Side-chain substitutions in a minibinder against QseB

The target is the bacterial DNA-binding transcriptional activator QseB: MRLLLAEDDWMIGQALREGLNQEGFVVDWVQDGHQAELALKVAEADYALLLLDLGLPRLSGLDLLTDLRRRGAGIPVLILTARDSLSDRVLGLNSGADDYLVKPFELDELVARIHALVRRAAGRAEPVVEHGPLRLLPVKRECWLRGEPVELSAREFDLLYALLEKPGAVLSRTRLEERVYGWGQEVVSNAIDVHIHHLRKKLGPGFIVNVRGVGYRVAQA

The starting design is a 67-residue minibinder: MTEQQRARRIFALRMLAWVTEKARERAEAAGGGPHAEEEFAIYRRQVRLFLLYLRIFLDELEEDARQ

Computed backbone of the complex, before any changes:
């Protein structure tokens, strides 16, 4: 699940990205409102949710949110703020935010609110990805094979989900690294190969196919 | 450093400490299993990041004390 984080404090932003990465999110982090606006104009459909600090330089978070809603964007927005006044909360929500979280907060609270907002935006039914005998529940992060639960690590799940978004498409190692670890992050060498190996052991040797010189795909159902 | 700036530093450090503890728990749960090497590498990176940020914060506090 890919998130846009708009936070100008470098220490808070880095801590949030590290924490959300460990919880299985891919986080694009920007430090001002102009960068956030550009990211949304270019790639809004790729983001499941915007985490928005109101106090951004260059373009305020409220101006960004107002402009976003004025042009009809429906992306879930969770405001992160140091201020807990009623007027600040009302102003943020009246500008089109979906929820509001006051600093300091715990990571578990943030993650729970993200899942709630993403679930609400997805509608009443939880999305299910099916491929032959496999069922993947992206919101719950559950995997089922022939009706039996399969335990996947966070990275194994992200990798499998990436391969299942367009079944039969061949994804390069570089593309898989981008999907699993995100932009601009240092990737542990050969980590994708390790995850593929473990997925094959859990799902069966024929489920993921190596296309020599190109990448990986799932086998046809 | 203002009280607001100090509060922001403390929040970031608490978050990163929590993240580091979660990484430790995952590495221990992996044990000698198939993901153990990756989980311990993540944990070690988180420890290094926490120590770096803690050092930056301590340096800022020492500069305030020298004013």
């Amino acid at each position: 699940m890919r998130l846009l984080l708009a936070e100008d404090d470098w220490m808070i932003g880095q801590a949030l990205r590290e924490g959300l990465n460990q919880e299985g999110f891919v986080v694009d982090w920007v430090q001002d409102g102009h960068q956030a606006e550009l990211a949304l104009k270019v790639a809004e459909a790729d983001y499941a949710l915007l985490l928005l600090d109101l106090g951004l330089p260059r373009l305020s978070g409220l101006d960004l949110l107002t402009d976003l809603r004025r042009r009809g964007a429906g992306i879930p927005v969770l405001i992160l703020t140091a201020r807990d006044s009623l007027s600040d909360r009302v102003l943020g929500l009246n500008s089109g935010a979906d929820d509001y979280l006051v600093k300091p907060f715990e990571l578990d609270e943030l993650v729970a609110r993200i899942h709630a907002l993403v679930r609400r935006a997805a509608g009443r039914a939880e999305p299910v990805v099916e491929h032959g005998p496999l069922r993947l529940l992206p919101v719950k992060r559950e995997c089922w094979l022939r009706g039996e639960p399969v335990e996947l690590s966070a990275r194994e799940f992200d990798l499998l989900y990436a391969l299942l978004e367009k079944p039969g498409a061949v994804l390069s190692r570089t593309r898989l690294e981008e999907r699993v670890y995100g932009w601009g992050q240092e990737v542990v060498s050969n980590a994708i190969d390790v995850h593929i190996h473990h997925l094959r052991k859990k799902l069966g040797p024929g489920f993921i196919v190596n296309v020599r010189g190109v990448g990986y795909r799932v086998a046809q159902a | 450093m203002t009280e607001q700036q100090r509060a922001r530093r403390i929040f970031a450090l608490r978050m990163l400490a929590w993240v580091t503890e979660k990484a430790r728990e995952r590495a221990e749960a992996a044990g000698g299993g198939p993901h153990a090497e990756e989980e311990f590498a993540i944990y070690r990176r988180q420890v290094r990041l926490f120590l770096l940020y803690l050092r930056i914060f301590l340096d800022e506090l020492e500069e305030d004390a020298r004013q």

The site centres on target D9 and the helix that follows it, from W10 to E23, with target K103, P104, F105 and L107 alongside. The binder lays two helices against this mix of hydrophobic and charged residues. Nothing here is measured: the structures are predicted, and each outcome comes from comparing how the predicted interfaces score.

Each variant is made from the template, meaning the best design so far, and is compared with it. The starting design is the first template, and all substitutions are in the binder.

1. What does A12->I do where a small side chain in the binder's first helix rests against target M11 and I12? The variant scores far below the template and cannot be placed reliably on the target. The likely reason is that the helices sit too close here to admit a larger, branched residue.

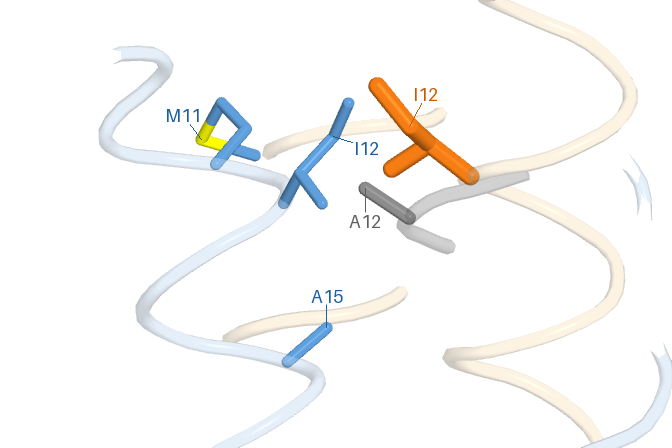
A12->I beside target M11, I12 and A15, with the old side chain in gray, the new one in orange and target residues in blue. The close-ups each come from a single predicted structure, whose polar contacts are dashed; the text follows the consensus of the predictions, so the two can differ.

2. How does Y53->E fare in the second helix, where the tyrosine lies against target W10, M11 and Q14? It is predicted to be very harmful, and no dependable binding arrangement emerges. A charged carboxylate is probably a poor partner for this largely nonpolar patch.

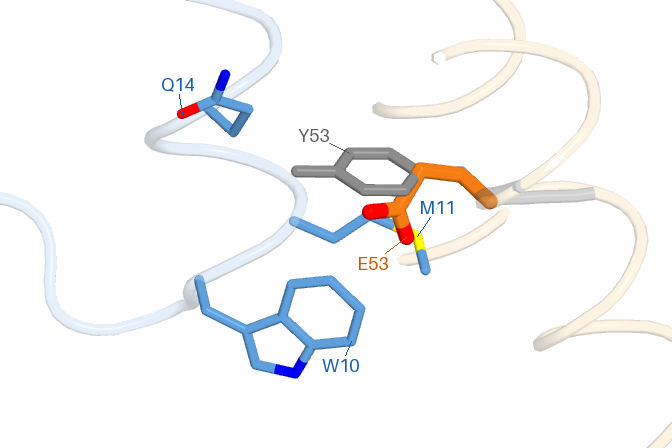
Y53->E laid onto the earlier design's pose, with target W10, M11 and Q14.

3. What follows from Q46->E, given that the glutamine touches and hydrogen-bonds to target E18? The substitution is predicted to be harmless, but brings no gain and is not kept. The glutamate still touches E18 despite their like charges, and binder W18 picks up a contact with target D108. The original hydrogen bond seems to contribute little.

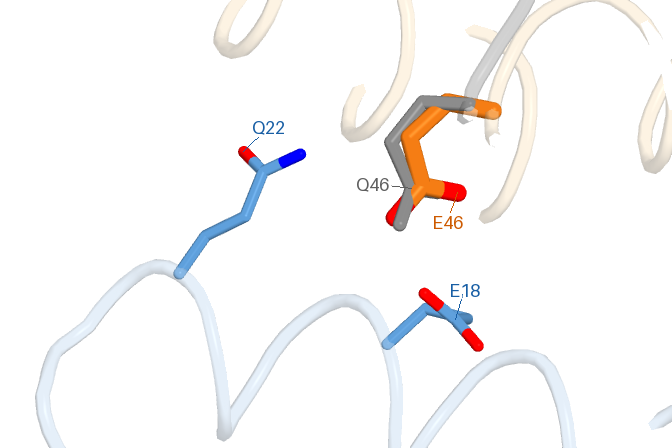
Q46->E near target E18 and Q22.

4. What happens with R9->L, where the arginine forms a salt bridge to target D9 and leans on target M11? Binding is predicted to be much weaker, and the binder's position becomes uncertain. Leucine could suit the methionine but cannot pair with the aspartate, which suggests that the charge matters.

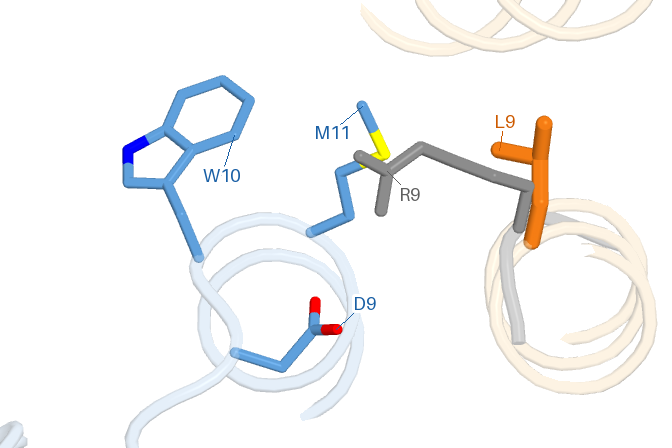
R9->L with target D9, W10 and M11.

5. How does R8->W compare, replacing an arginine that also pairs with target D9 and touches target I12? It scores below the template, with no trustworthy placement. Losing the salt bridge is a plausible cause, and the bulky ring may also be hard to fit.

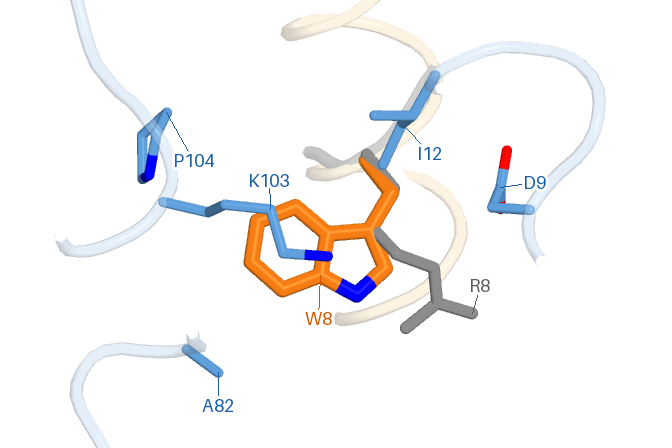
R8->W among target D9, I12, A82, K103 and P104.

6. What is the effect of V19->R, where the valine sits against target E18 and G19 and its backbone hydrogen-bonds to target Q22? The score falls far below the template's, and the modelled complex is unreliable. Glycine lets a neighbouring helix come close, so there is probably too little room for arginine, even with an acid nearby.

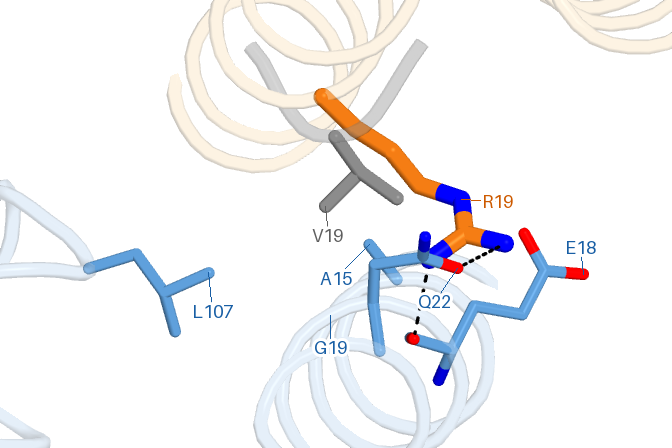
V19->R with target A15, E18, G19, Q22 and L107.

7. What about R26->Y + Q46->K, when R26 hydrogen-bonds to the backbone of target Q22, and Q46 to target E18? Together they are predicted to be very harmful, leaving the binding mode unresolved. Lysine might be expected to suit E18, so the lost arginine is a reasonable suspect, but neither substitution is tested alone.

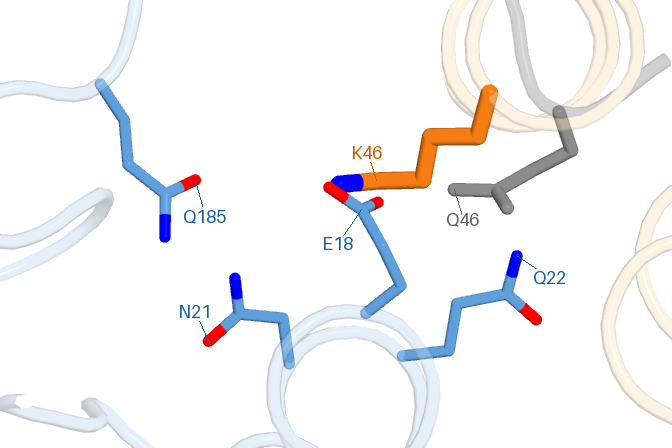
Q46->K laid onto the earlier design's pose, with target E18, N21, Q22 and Q185.

8. What comes of M15->A + E38->R, where M15 nestles among target A15, L16, F105 and L107, and E38 hydrogen-bonds to target Y181? This variant is predicted to bind more weakly and has no convincing placement. Alanine may leave the hydrophobic hollow underfilled, although the charge reversal at position 38 could also be responsible.

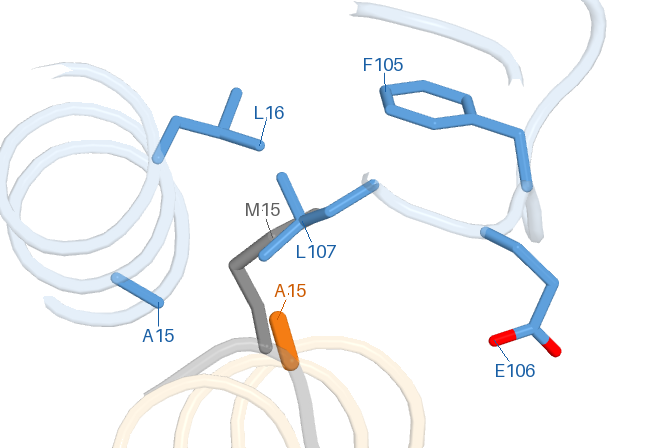
M15->A with target A15, L16, F105, E106 and L107.

9. How does M15->L fare in that same hollow of target A15, L16, F105 and L107? It scores above the template and takes its place. Leucine keeps all these contacts except F105. Elsewhere, binder W18 gains target D108, and binder L16 loses target E18. Being less flexible than methionine, leucine may fill the space at a smaller cost in lost motion.

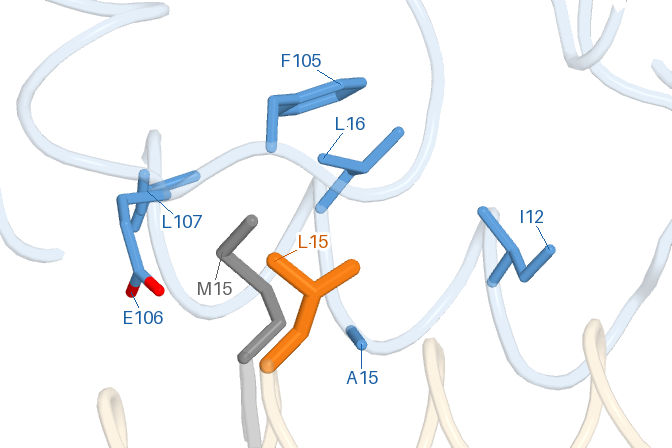
M15->L among target I12, A15, L16, F105, E106 and L107.

10. What does L16->F + Y53->N do, with binder L16 touching target A15, and Y53 lying against target W10, M11 and Q14? The pair is predicted to be helpful, and both join the template. F16 covers target Q14 as well as A15, while N53 stays against M11 and hydrogen-bonds to Q14. Broader packing, the new polar contact or both could explain the gain.

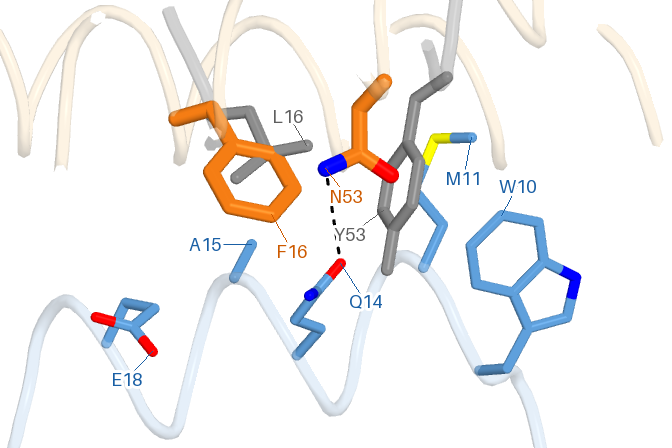
L16->F + Y53->N with target W10, M11, Q14, A15 and E18.

11. What results from R9->M, where the arginine now touches target W10 and M11 while pairing with target D9? The variant scores far below the template. Methionine keeps only the M11 contact, and binder I56 loses its own contact with M11. As with leucine here, a hydrophobic chain appears unable to replace the salt bridge.

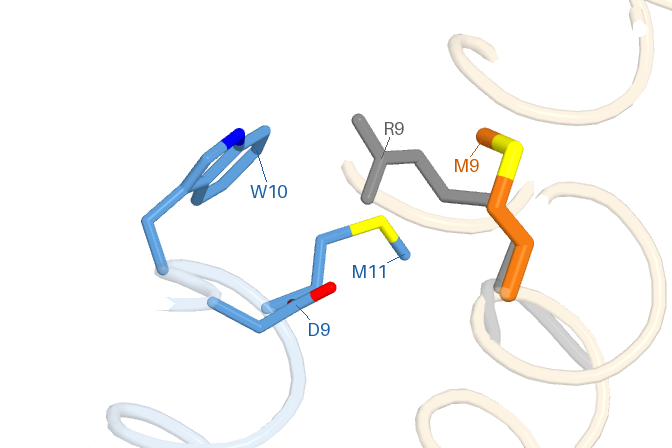
R9->M beside target D9, W10 and M11.

12. Does E39->A matter, at a second-helix position with no lasting target contact? It scores about level with the template and is not carried forward. Alanine does not engage the target either, which probably explains the tolerance. Elsewhere, binder R26 gains a hydrogen bond to target Q22, and binder R14 loses a salt bridge to target E106.

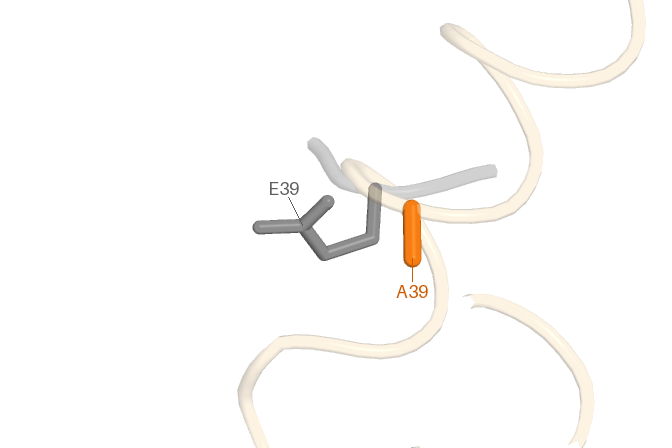
E39->A, with no target residue close enough to be drawn.

13. How does F16->Q + A23->N turn out, when F16 covers target Q14 and A15, and A23 only grazes target Q22? Much weaker binding is predicted, and where the binder sits is unclear. Glutamine may lack the hydrophobic packing that leucine and phenylalanine supply, or asparagine may crowd the edge of the site.

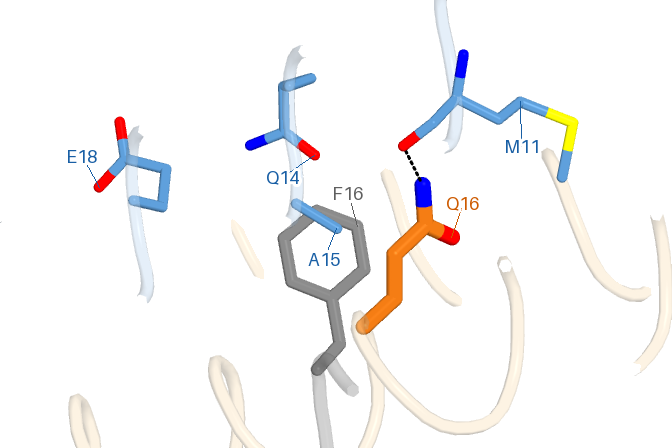
F16->Q with target M11, Q14, A15 and E18.

14. What follows from L15->T + N53->T, where L15 contacts target A15, L16 and L107, and N53 touches target M11 and hydrogen-bonds to target Q14? The combination is predicted to be very harmful. T15 retains only A15, and T53 only M11, while other contacts shift along the binder. Threonine looks too short for either role, though the blame cannot be divided.

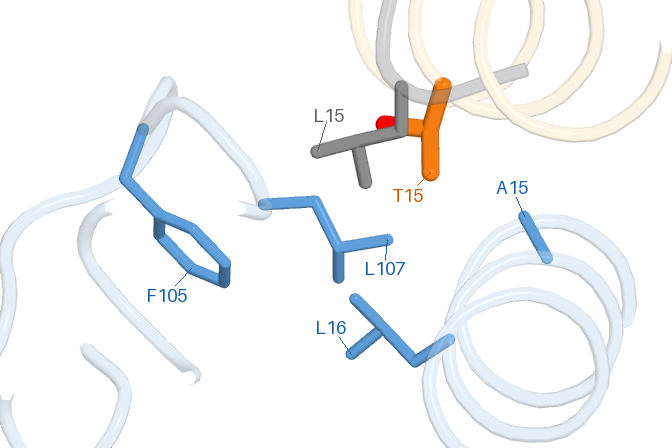
L15->T with target A15, L16, F105 and L107.

15. What happens with W18->A, where the tryptophan lies against target E23, L107 and D108? The variant is predicted to bind more tightly and becomes the template. Alanine makes no persistent contact, but binder K22 now touches target Q22 and forms salt bridges with E23 and D108, while binder R14 loses its bridge to target E106. The large ring may have been keeping the lysine from an acidic patch better served by a positive charge.

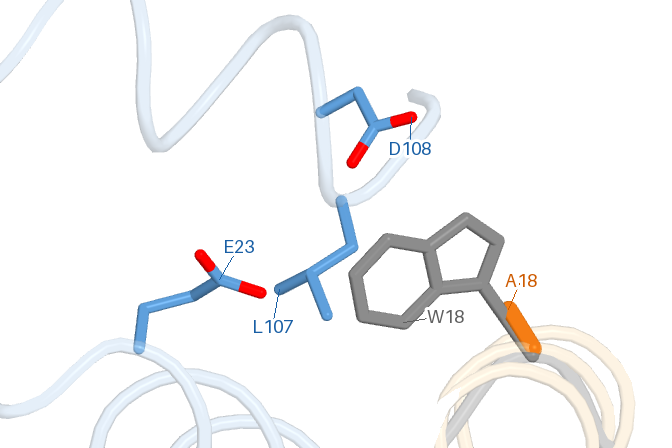
W18->A near target E23, L107 and D108.

16. What is the effect of R26->Q + N53->R, when R26 pairs with target E23, touches target Q22 and bonds to its backbone, and N53 engages target M11 and Q14? The pair scores far below the template. The binder adopts a different pose, with Q26 disengaged and R53 forming a salt bridge to target E106. Either substitution could have unsettled the original arrangement.

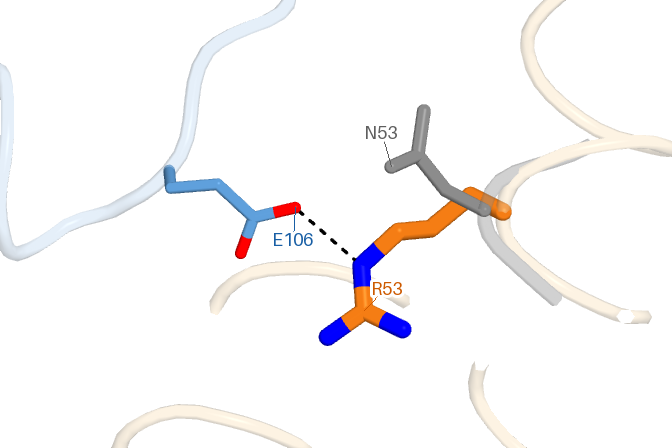
N53->R with target E106, the old binder laid onto the new pose.

17. How does N53->L fare alone, replacing the amide that touches target M11 and hydrogen-bonds to target Q14? It is predicted to bind much more weakly. Leucine meets target W10 and M11 but cannot bond to Q14. Binder I56 loses M11, and binder P34 and H35 gain contact with target H198. Since leucine and asparagine are similar in shape, the missing polar group is a likely cause.

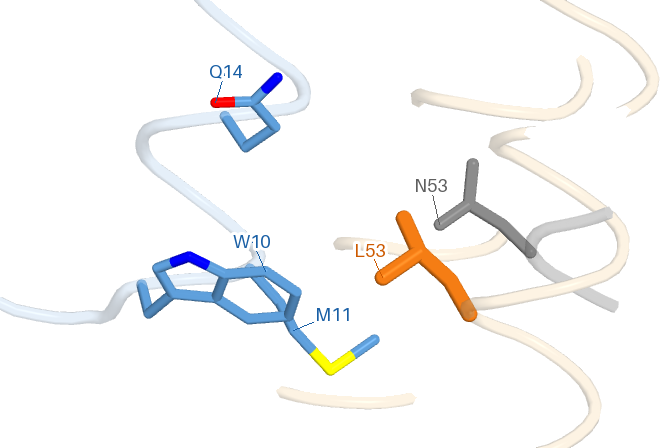
N53->L beside target W10, M11 and Q14.

18. What does R8->Y + R45->M do, where R8 pairs with target D9 and touches target I12, and R45 pairs with target E18? It is predicted to be harmful, so the template stands. Y8 rests against target I12 and K103, and M45 has no stable partner. The lost salt bridges probably account for the drop, though their shares are unknown.

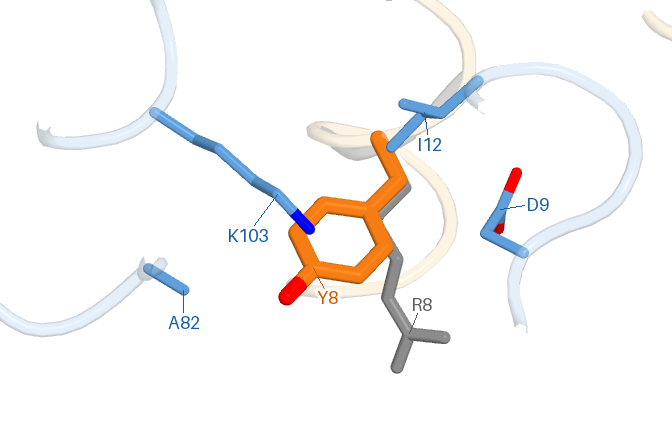
R8->Y with target D9, I12, A82 and K103.

The best design overall is variant 15, which carries M15->L + L16->F + W18->A + Y53->N and scores far above the starting design. Its sequence is: MTEQQRARRIFALRLFAAVTEKARERAEAAGGGPHAEEEFAIYRRQVRLFLLNLRIFLDELEEDARQ

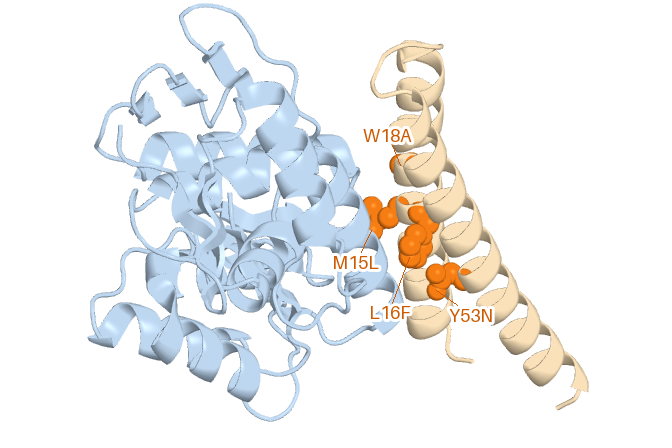
The final complex, with the target in pale blue, the binder in pale orange and the side chains that differ from the start as orange spheres.

In this confidently modelled interface, the predictions favor a closely fitted hydrophobic strip along the binder's first helix. That means a small residue at 12 against target M11 and I12, leucine at 15 against target A15 and L16, a hydrophobe such as phenylalanine at 16, and compact valine at 19 over target G19. Binder F11, never varied, extends the strip to target K103, P104 and F105.

Around the strip, they favor positive charges facing the target's acids. Binder R8 and especially R9 pair with target D9, and a small residue at 18 appears to let binder K22 reach target E23 and D108. Binder R26 and R45 pair with target E23 and E18 respectively, though neither is tested alone. On the second helix, position 53 does best with an uncharged polar side chain that can reach target Q14, while positions 39 and 46 tolerate alanine and glutamate respectively.

The predictions argue against added bulk at 12 or 19, hydrophobic replacements for the arginines at 8 and 9, tryptophan at 18, and glutamate or leucine at 53. Less firmly, because the evidence comes from paired substitutions, they also disfavor short side chains at 15 and a polar one at 16.